Nanobody variants against a DUF2470 domain-containing protein

The surface this nanobody covers, on a DUF2470 domain-containing protein from Actinomycetes, centres on the end of a helix and the loop that follows it. A stretch of strand lies to one side, and the target's C-terminal helix to the other. Every structure here, and every gain, loss or tie, is a computed estimate rather than a measurement.

Target sequence: MPFDDATCDAVLAHMNDGHRDDSLRIVQAHGHPGATEAEMTGLDEHGGTWHVTEGTAEATLRVGWPDAPVTERAGLRAAVVALHDEAVRRLEAPQDHR

Starting nanobody: QVQLQESGGGLVQAGGSLRLSCAASGSVSSINIMGWYRQAPGKEREFVAAIYVNHPPPYRDSVKGRFTISRDNAKNTVYLQMNSLKPEDTAVYYCAAFDERGNEVNLYWGQGTQVTVSS

Computed backbone of the complex, before any changes:
């Protein structure tokens, strides 16, 4: 087991206290374009889990890390940053005119 | 894999209406979500509306009650009916499609169609 409960809880708290906009972009790029809130509710070596709010609809979303498995706590932060950076690129990238 | 073609933009007076269309072609069998974003000059692209298989369409608050999204699955086409248009609605409107295959979600964009609402 690469992450104990205290490590998971600390990462979740960090994301949900100061990085809710990051979570929102991730879920929007992953099939919830109308999401207004996202809370990270779980993680493991393969990915993260978010609770998504879209108006009156709620959903659970699972997204794999780009370079799973992630076995170190420092790698978890990098993995979330990578998901966020990719989400922003997807949502704001200019369209190819071919 | 997926091509999106918007149409229906133009110039309209405040209070008027426009209907946008977006036709999807190519590998469309796994597109479950289609929607509209818009981008005014100097601003970030913003969500407008999306149509889902499994719940009511979400709308940006500022367009609720004025815009209606709908879909013709046989034509793989999504529509945005825009009523009671305001100058603030002026933007390039982009069609988006989410292609869900297994655990991967791919996002495709159209080329955009200009909507200009005059006073």
């Amino acid at each position: 087991m690469p992450f104990d409960d205290a490590t998971c809880d600390a990462v979740l708290a960090h994301m949900n206290d100061g990085h809710r906009d990051d979570s929102l972009r991730i879920v929007q790029a992953h099939g919830h374009p109308g999401a207004t809130e996202a809370e990270m509710t779980g993680l493991d070596e393969h990915g993260g889990t978010w609770h998504v709010t879209e108006g009156t609809a709620e959903a659970t979303l699972r997204v794999g890390w780009p370079d799973a498995p992630v076995t170190e706590r420092a790698g978890l932060r990098a993995a979330v940053v990578a998901l966020h950076d990719e989400a922003v690129r997807r949502l704001e990238a200019p369209q190819d005119h071919r | 894999q997926v091509q999106l073609q918007e149409s229906g933009g133009g110039l309209v007076q405040a209070g008027g209406s426009l209907r946008l269309s977006c036709a999807a072609s190519g590998s469309v069998s796994s597109i479950n979500i289609m929607g509209w974003y818009r981008q005014a000059p100097g601003k970030e692209r913003e969500f407008v509306a999306a149509i889902y298989v499994n719940h009511p369409p979400p709308y940006r608050d500022s367009v609720k009650g004025r815009f209606t999204i709908s879909r013709d699955n046989a034509k793989n086409t999504v529509y945005l009916q825009m009523n009671s248009l305001k100058p603030e609605d002026t933007a390039v409107y982009y069609c988006a499609a989410f292609d869900e295959r297994g655990n991967e979600v791919n996002l495709y964009w159209g080329q955009g169609t200009q909507v200009t609402v005059s006073s």

Numbering runs sequentially along each chain, not by an antibody scheme. At the start, the binder's I33, Y37, F47, Y52 and F98 surround target P33 in the loop. CDR2 reaches target E54 and A57, while binder V105, L107 and W109 meet the helix around target R90 and L91. Each candidate is compared with the parent sequence, the best design up to that point.

The first candidate combines H55G and V105I, and predicted affinity is lower. In the parent, H55 in CDR2 rests on target A57, while V105 in CDR3 lies against target H30 and makes a backbone hydrogen bond to target R90. Glycine removes one side chain and isoleucine enlarges the other, but the candidate has no reliable pose, and either change could be responsible.

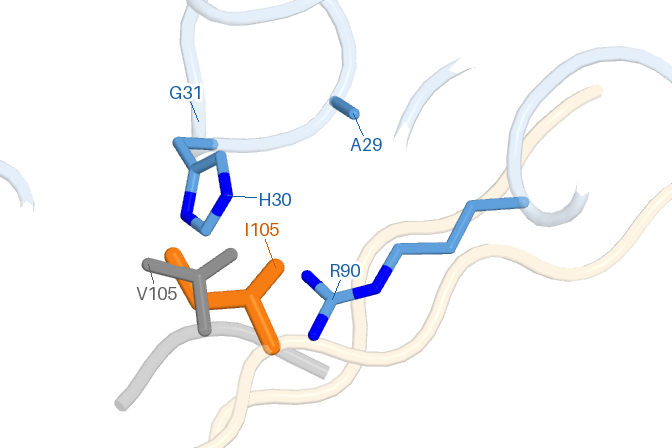
V105I, with the old side chain in gray, the new one in orange, and target A29, H30, G31 and R90 in blue. Each close-up shows one of several predicted models, with close polar atoms joined by dashes; the text counts only contacts that most of the models share.

With N32I in CDR1, the modelled interface deteriorates. The asparagine has no consistent contact with the target and the isoleucine variant cannot be placed with confidence, so the contacts do not explain the loss.

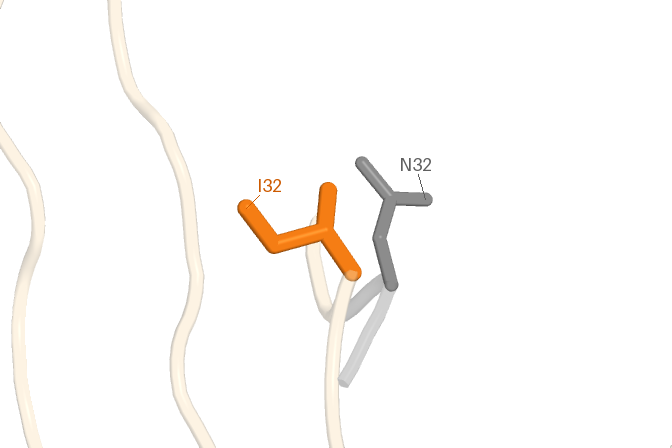
N32I laid onto the parent's pose, with no target residue near enough to draw.

Pairing H55A with P58D in CDR2 lowers predicted affinity. Alanine gives up the ring that meets target A57, and aspartate replaces a proline lying against target G34 and E54. A new carboxylate beside that glutamate might be repelled, though the pose is uncertain and the two changes are not separated.

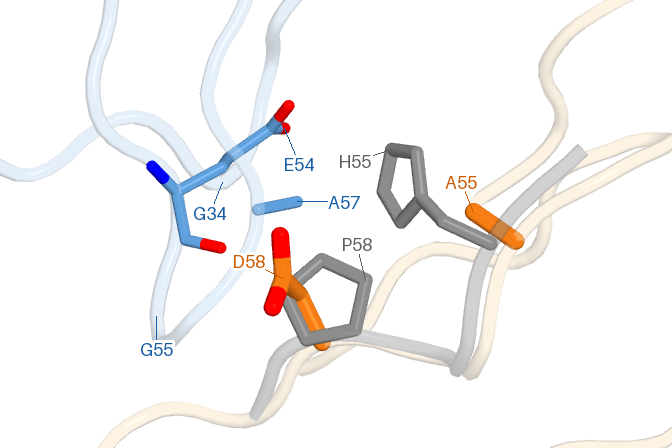
P58D and H55A on the parent's pose, with target G34, E54, G55 and A57.

Y52N and F98Y come together, and the modelled interface deteriorates. Y52 in CDR2 normally covers target P33 and hydrogen-bonds to target E54, while F98 in CDR3 sits on target A29, G31 and P33. One ring is lost and the other gains a hydroxyl. Either could disturb the packing around the loop, and no dependable pose emerges.

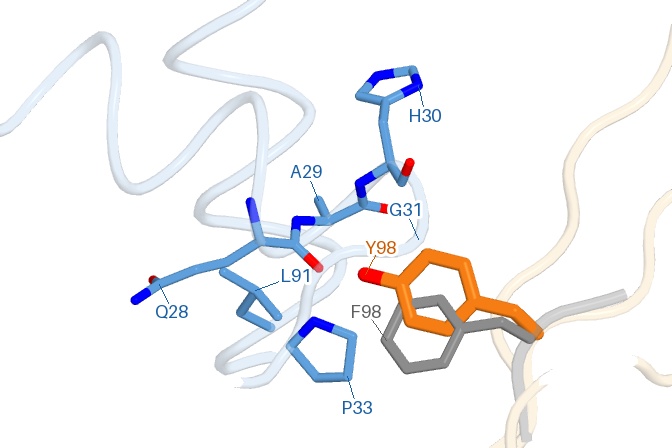
F98Y on the parent's pose, with target Q28 to G31, P33 and L91.

P58T alone gives lower predicted affinity. It exchanges the rigid ring against target G34 and E54 for a small polar side chain on a freer backbone. This parent may rely on the proline to hold CDR2 in place, although the threonine's contacts cannot be read reliably.

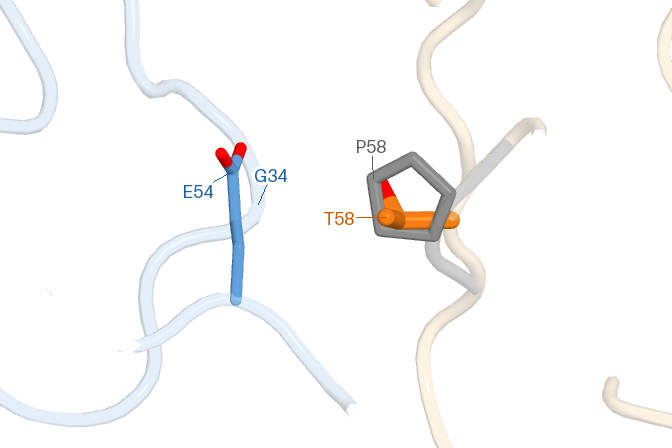
P58T on the parent's pose, beside target G34 and E54.

The modelled interface deteriorates with L107Q in CDR3. Leucine lies against target R90 and L91, and polar glutamine is plausibly a poorer partner for the hydrocarbon parts of those residues. The candidate's placement is uncertain.

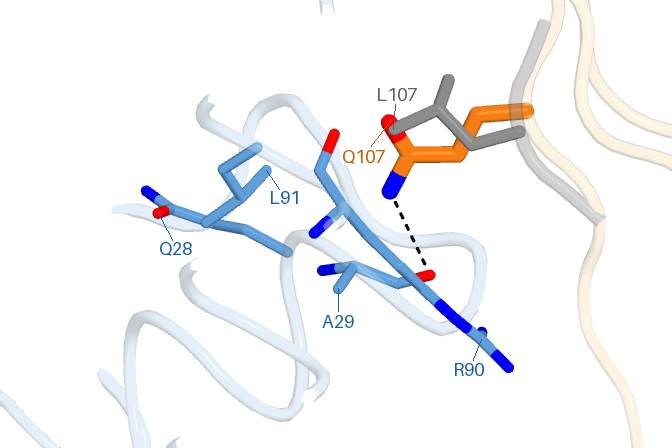
L107Q with target Q28, A29, R90 and L91.

With I33T in CDR1, predicted affinity is higher. Isoleucine touches target G31 and P33; threonine keeps only the proline contact, and binder A50 now reaches that proline too. The smaller, still β-branched side chain may let the target loop settle closer. I33T is carried into the parent sequence.

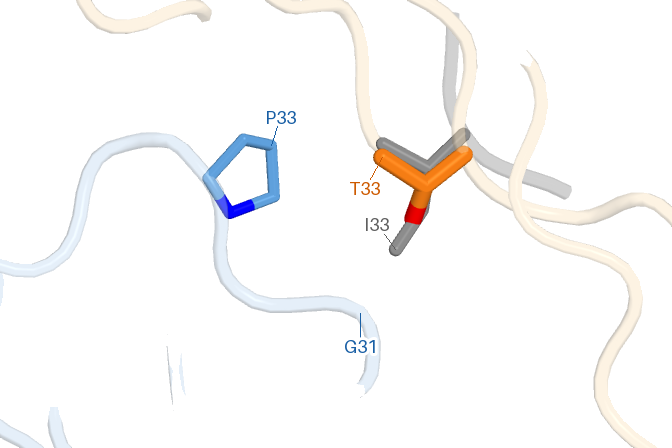
I33T beside target G31 and P33.

Y52D makes predicted affinity much lower. In the new parent, the tyrosine lies on target P33 and E54 and hydrogen-bonds to both that glutamate and the backbone of target G34. Aspartate lacks the ring and would bring like charge toward the glutamate, which may be why no convincing pose is found.

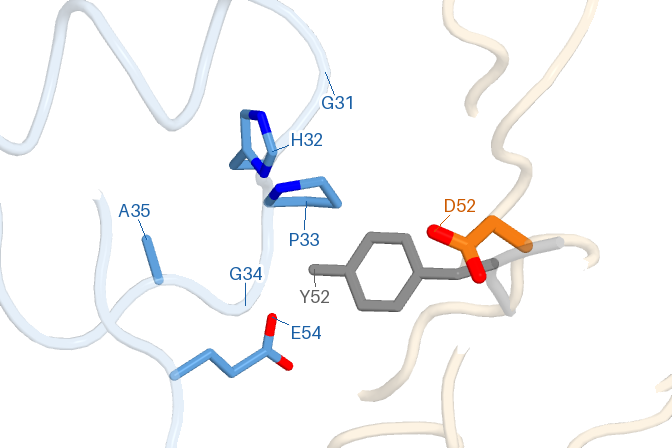
Y52D on the parent's pose, with target G31 to A35 and E54.

N103S in CDR3 leaves predicted affinity essentially unchanged. Asparagine only grazes target R62, V63 and G64, and serine likewise brushes R62 and G64. A swap of small polar residues at the rim seems to matter little, and the parent keeps N103.

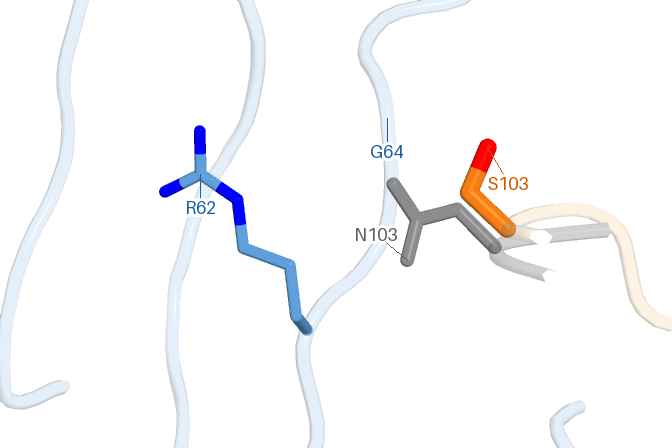
N103S near target R62 and G64.

Under Y52F, the modelled interface deteriorates sharply. Phenylalanine keeps the ring that covers target P33 and lacks only the hydroxyl, yet the binder no longer takes up a well-defined position. This suggests that the hydrogen bonding to target E54 and G34 is a large part of what tyrosine contributes.

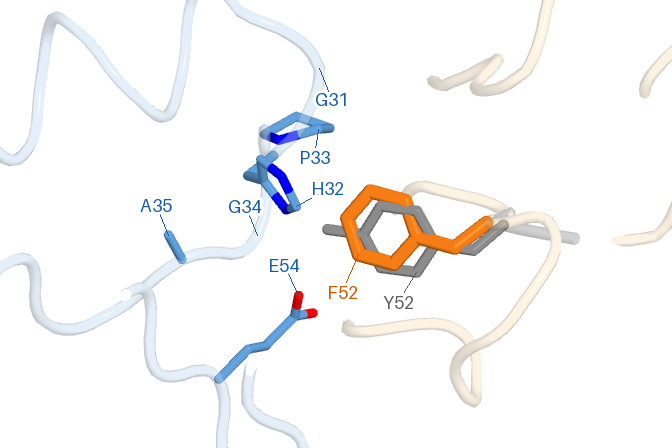
Y52F on the parent's pose, with target G31 to A35 and E54.

Predicted affinity is much lower with F98S. Serine is probably too small to replace the phenyl ring spread over target A29, G31 and P33, and the candidate cannot be reliably positioned.

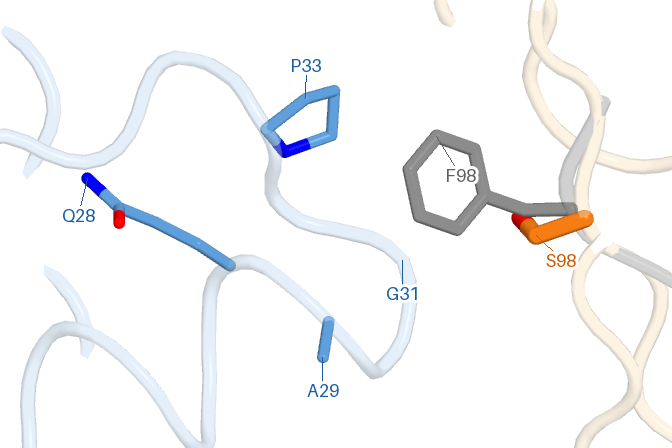
F98S on the parent's pose, with target Q28, A29, G31 and P33.

Two CDR3 changes, E100S and N103P, together lower predicted affinity. E100 skims target G31 and N103 skims target R62 to G64, and neither replacement holds a steady contact. Such faint contacts explain little. Proline might constrain the loop unfavorably, but its effect is not isolated.

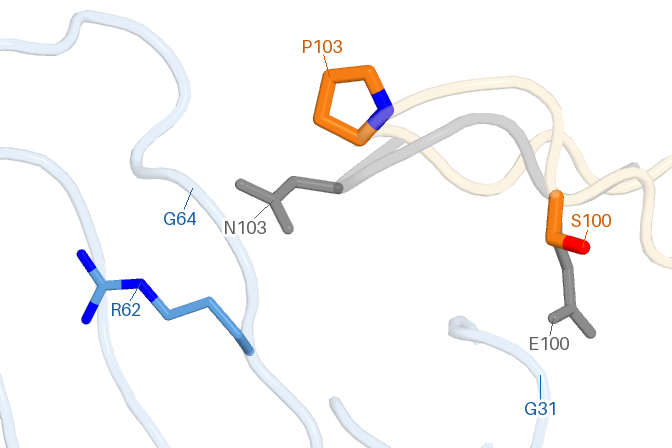
N103P and E100S with target G31, R62 and G64.

With Y52W, the modelled interface deteriorates badly. Tryptophan is aromatic and can donate a hydrogen bond, but it is bulkier and carries its donor elsewhere. It presumably cannot reproduce tyrosine's fit against target P33, G34 and E54, and its pose is unreliable.

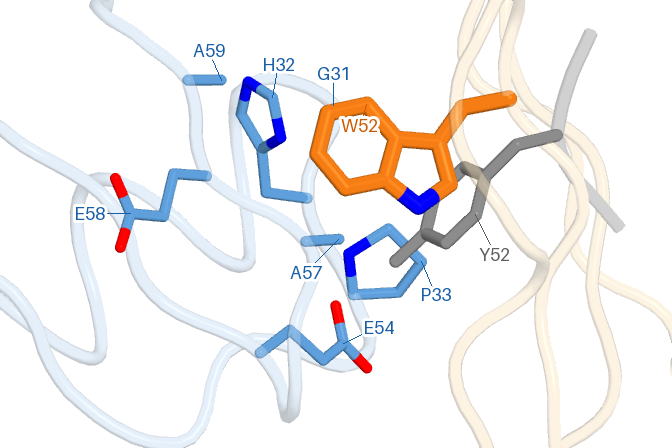
Y52W with target G31 to P33, E54 and A57 to A59.

Y52T gives much lower predicted affinity. Threonine has a hydroxyl, but probably on too short a side chain to cover target P33 and reach target E54, and no trustworthy pose results. Taken together, the variants suggest that this position needs both the ring and the hydroxyl at its tip.

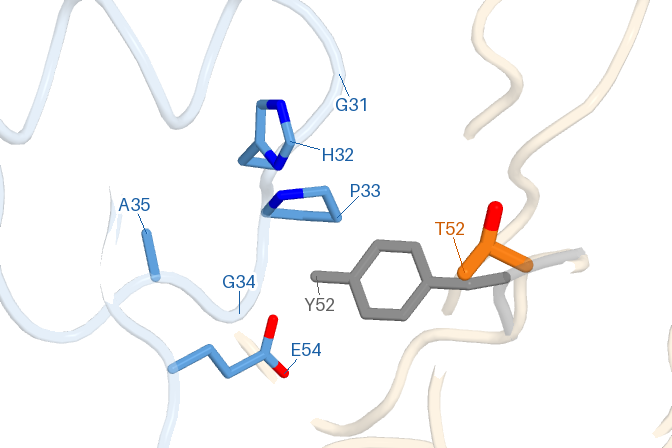
Y52T on the parent's pose, with target G31 to A35 and E54.

When N32I is combined with F98W, the modelled interface improves. Tryptophan keeps phenylalanine's contacts with target G31 and P33, adds target H30, and hydrogen-bonds to the backbone of target Q28 and A29. An indole NH suits the free carbonyls at a helix end. I32 just brushes target G31, where asparagine had no steady contact. Binder T33 also gains a hydrogen bond to that glycine's backbone, while binder A50 leaves target P33. The contacts point toward the tryptophan, but neither change is tested alone in this parent. Both are carried forward.

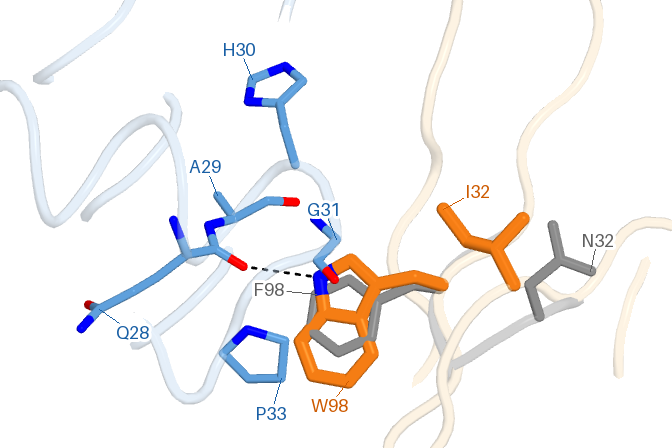
F98W and N32I with target Q28 to G31 and P33.

P58T is now made in this parent sequence, and predicted affinity is much higher. Here the proline touches only target G34. Threonine lies against target E54 instead, and binder H55 comes against that glutamate too. The same change was unfavorable in the starting design, so its effect depends on the background. Perhaps a freer CDR2 helps once the target loop is held by more hydrogen bonds. T58 joins the parent sequence.

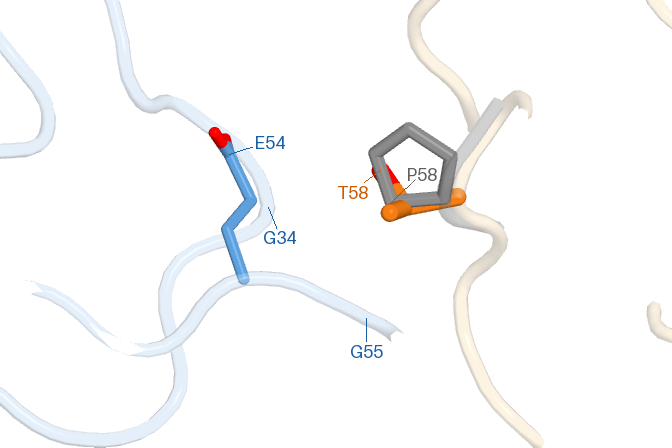
P58T beside target G34, E54 and G55.

With T58H and W98S, the modelled interface deteriorates severely. Serine removes the indole that bonds to the target's helix end, and histidine puts a larger side chain where threonine meets target E54. The earlier F98S result makes the serine suspect, but the pose is uncertain and histidine may contribute.

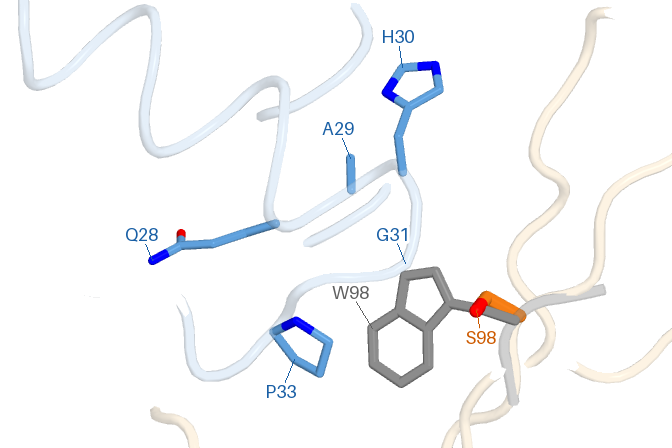
W98S on the parent's pose, with target Q28 to G31 and P33.

The best design of the series carries N32I, I33T, P58T and F98W. Its predicted affinity is much higher than the starting nanobody's, and its interface is modelled with confidence.

Final sequence: QVQLQESGGGLVQAGGSLRLSCAASGSVSSIITMGWYRQAPGKEREFVAAIYVNHPPTYRDSVKGRFTISRDNAKNTVYLQMNSLKPEDTAVYYCAAWDERGNEVNLYWGQGTQVTVSS

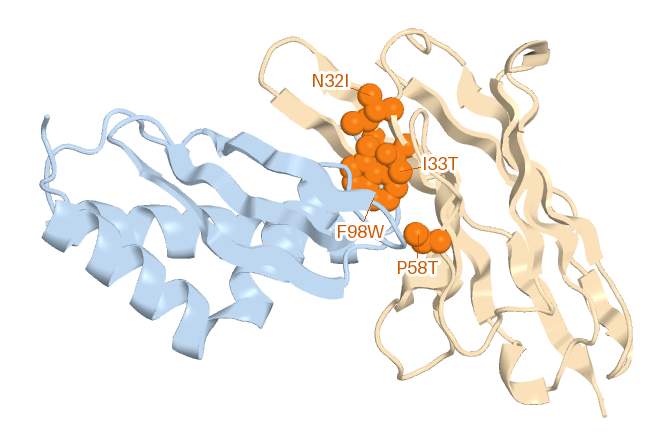
The whole final complex, with the target in pale blue, the binder in pale orange and the side chains that differ from the start as orange spheres.

The predictions favor a binder that surrounds target P33 with aromatic rings while hydrogen-bonding to the backbone nearby. Binder Y37, F47, Y52 and W98 supply the rings. Position 52 calls for tyrosine, which bonds to target G34 and E54. Position 98 needs a large aromatic, with tryptophan, alongside I32, reaching the backbone of target Q28 and A29. Threonine is preferred to isoleucine at binder position 33, and to proline at 58 once the other three changes are present. T58 and H55 then join Y52 around target E54.

On the other flank, the models favor keeping hydrophobic V105, L107 and W109 against the helix around target R90 and L91, with binder R45, Y94 and W109 meeting target P94 beyond it. They argue against replacing binder Y52, even conservatively, shrinking position 98 to serine, or putting glutamine at 107. They also warn against judging a change at position 58 from a single parent sequence.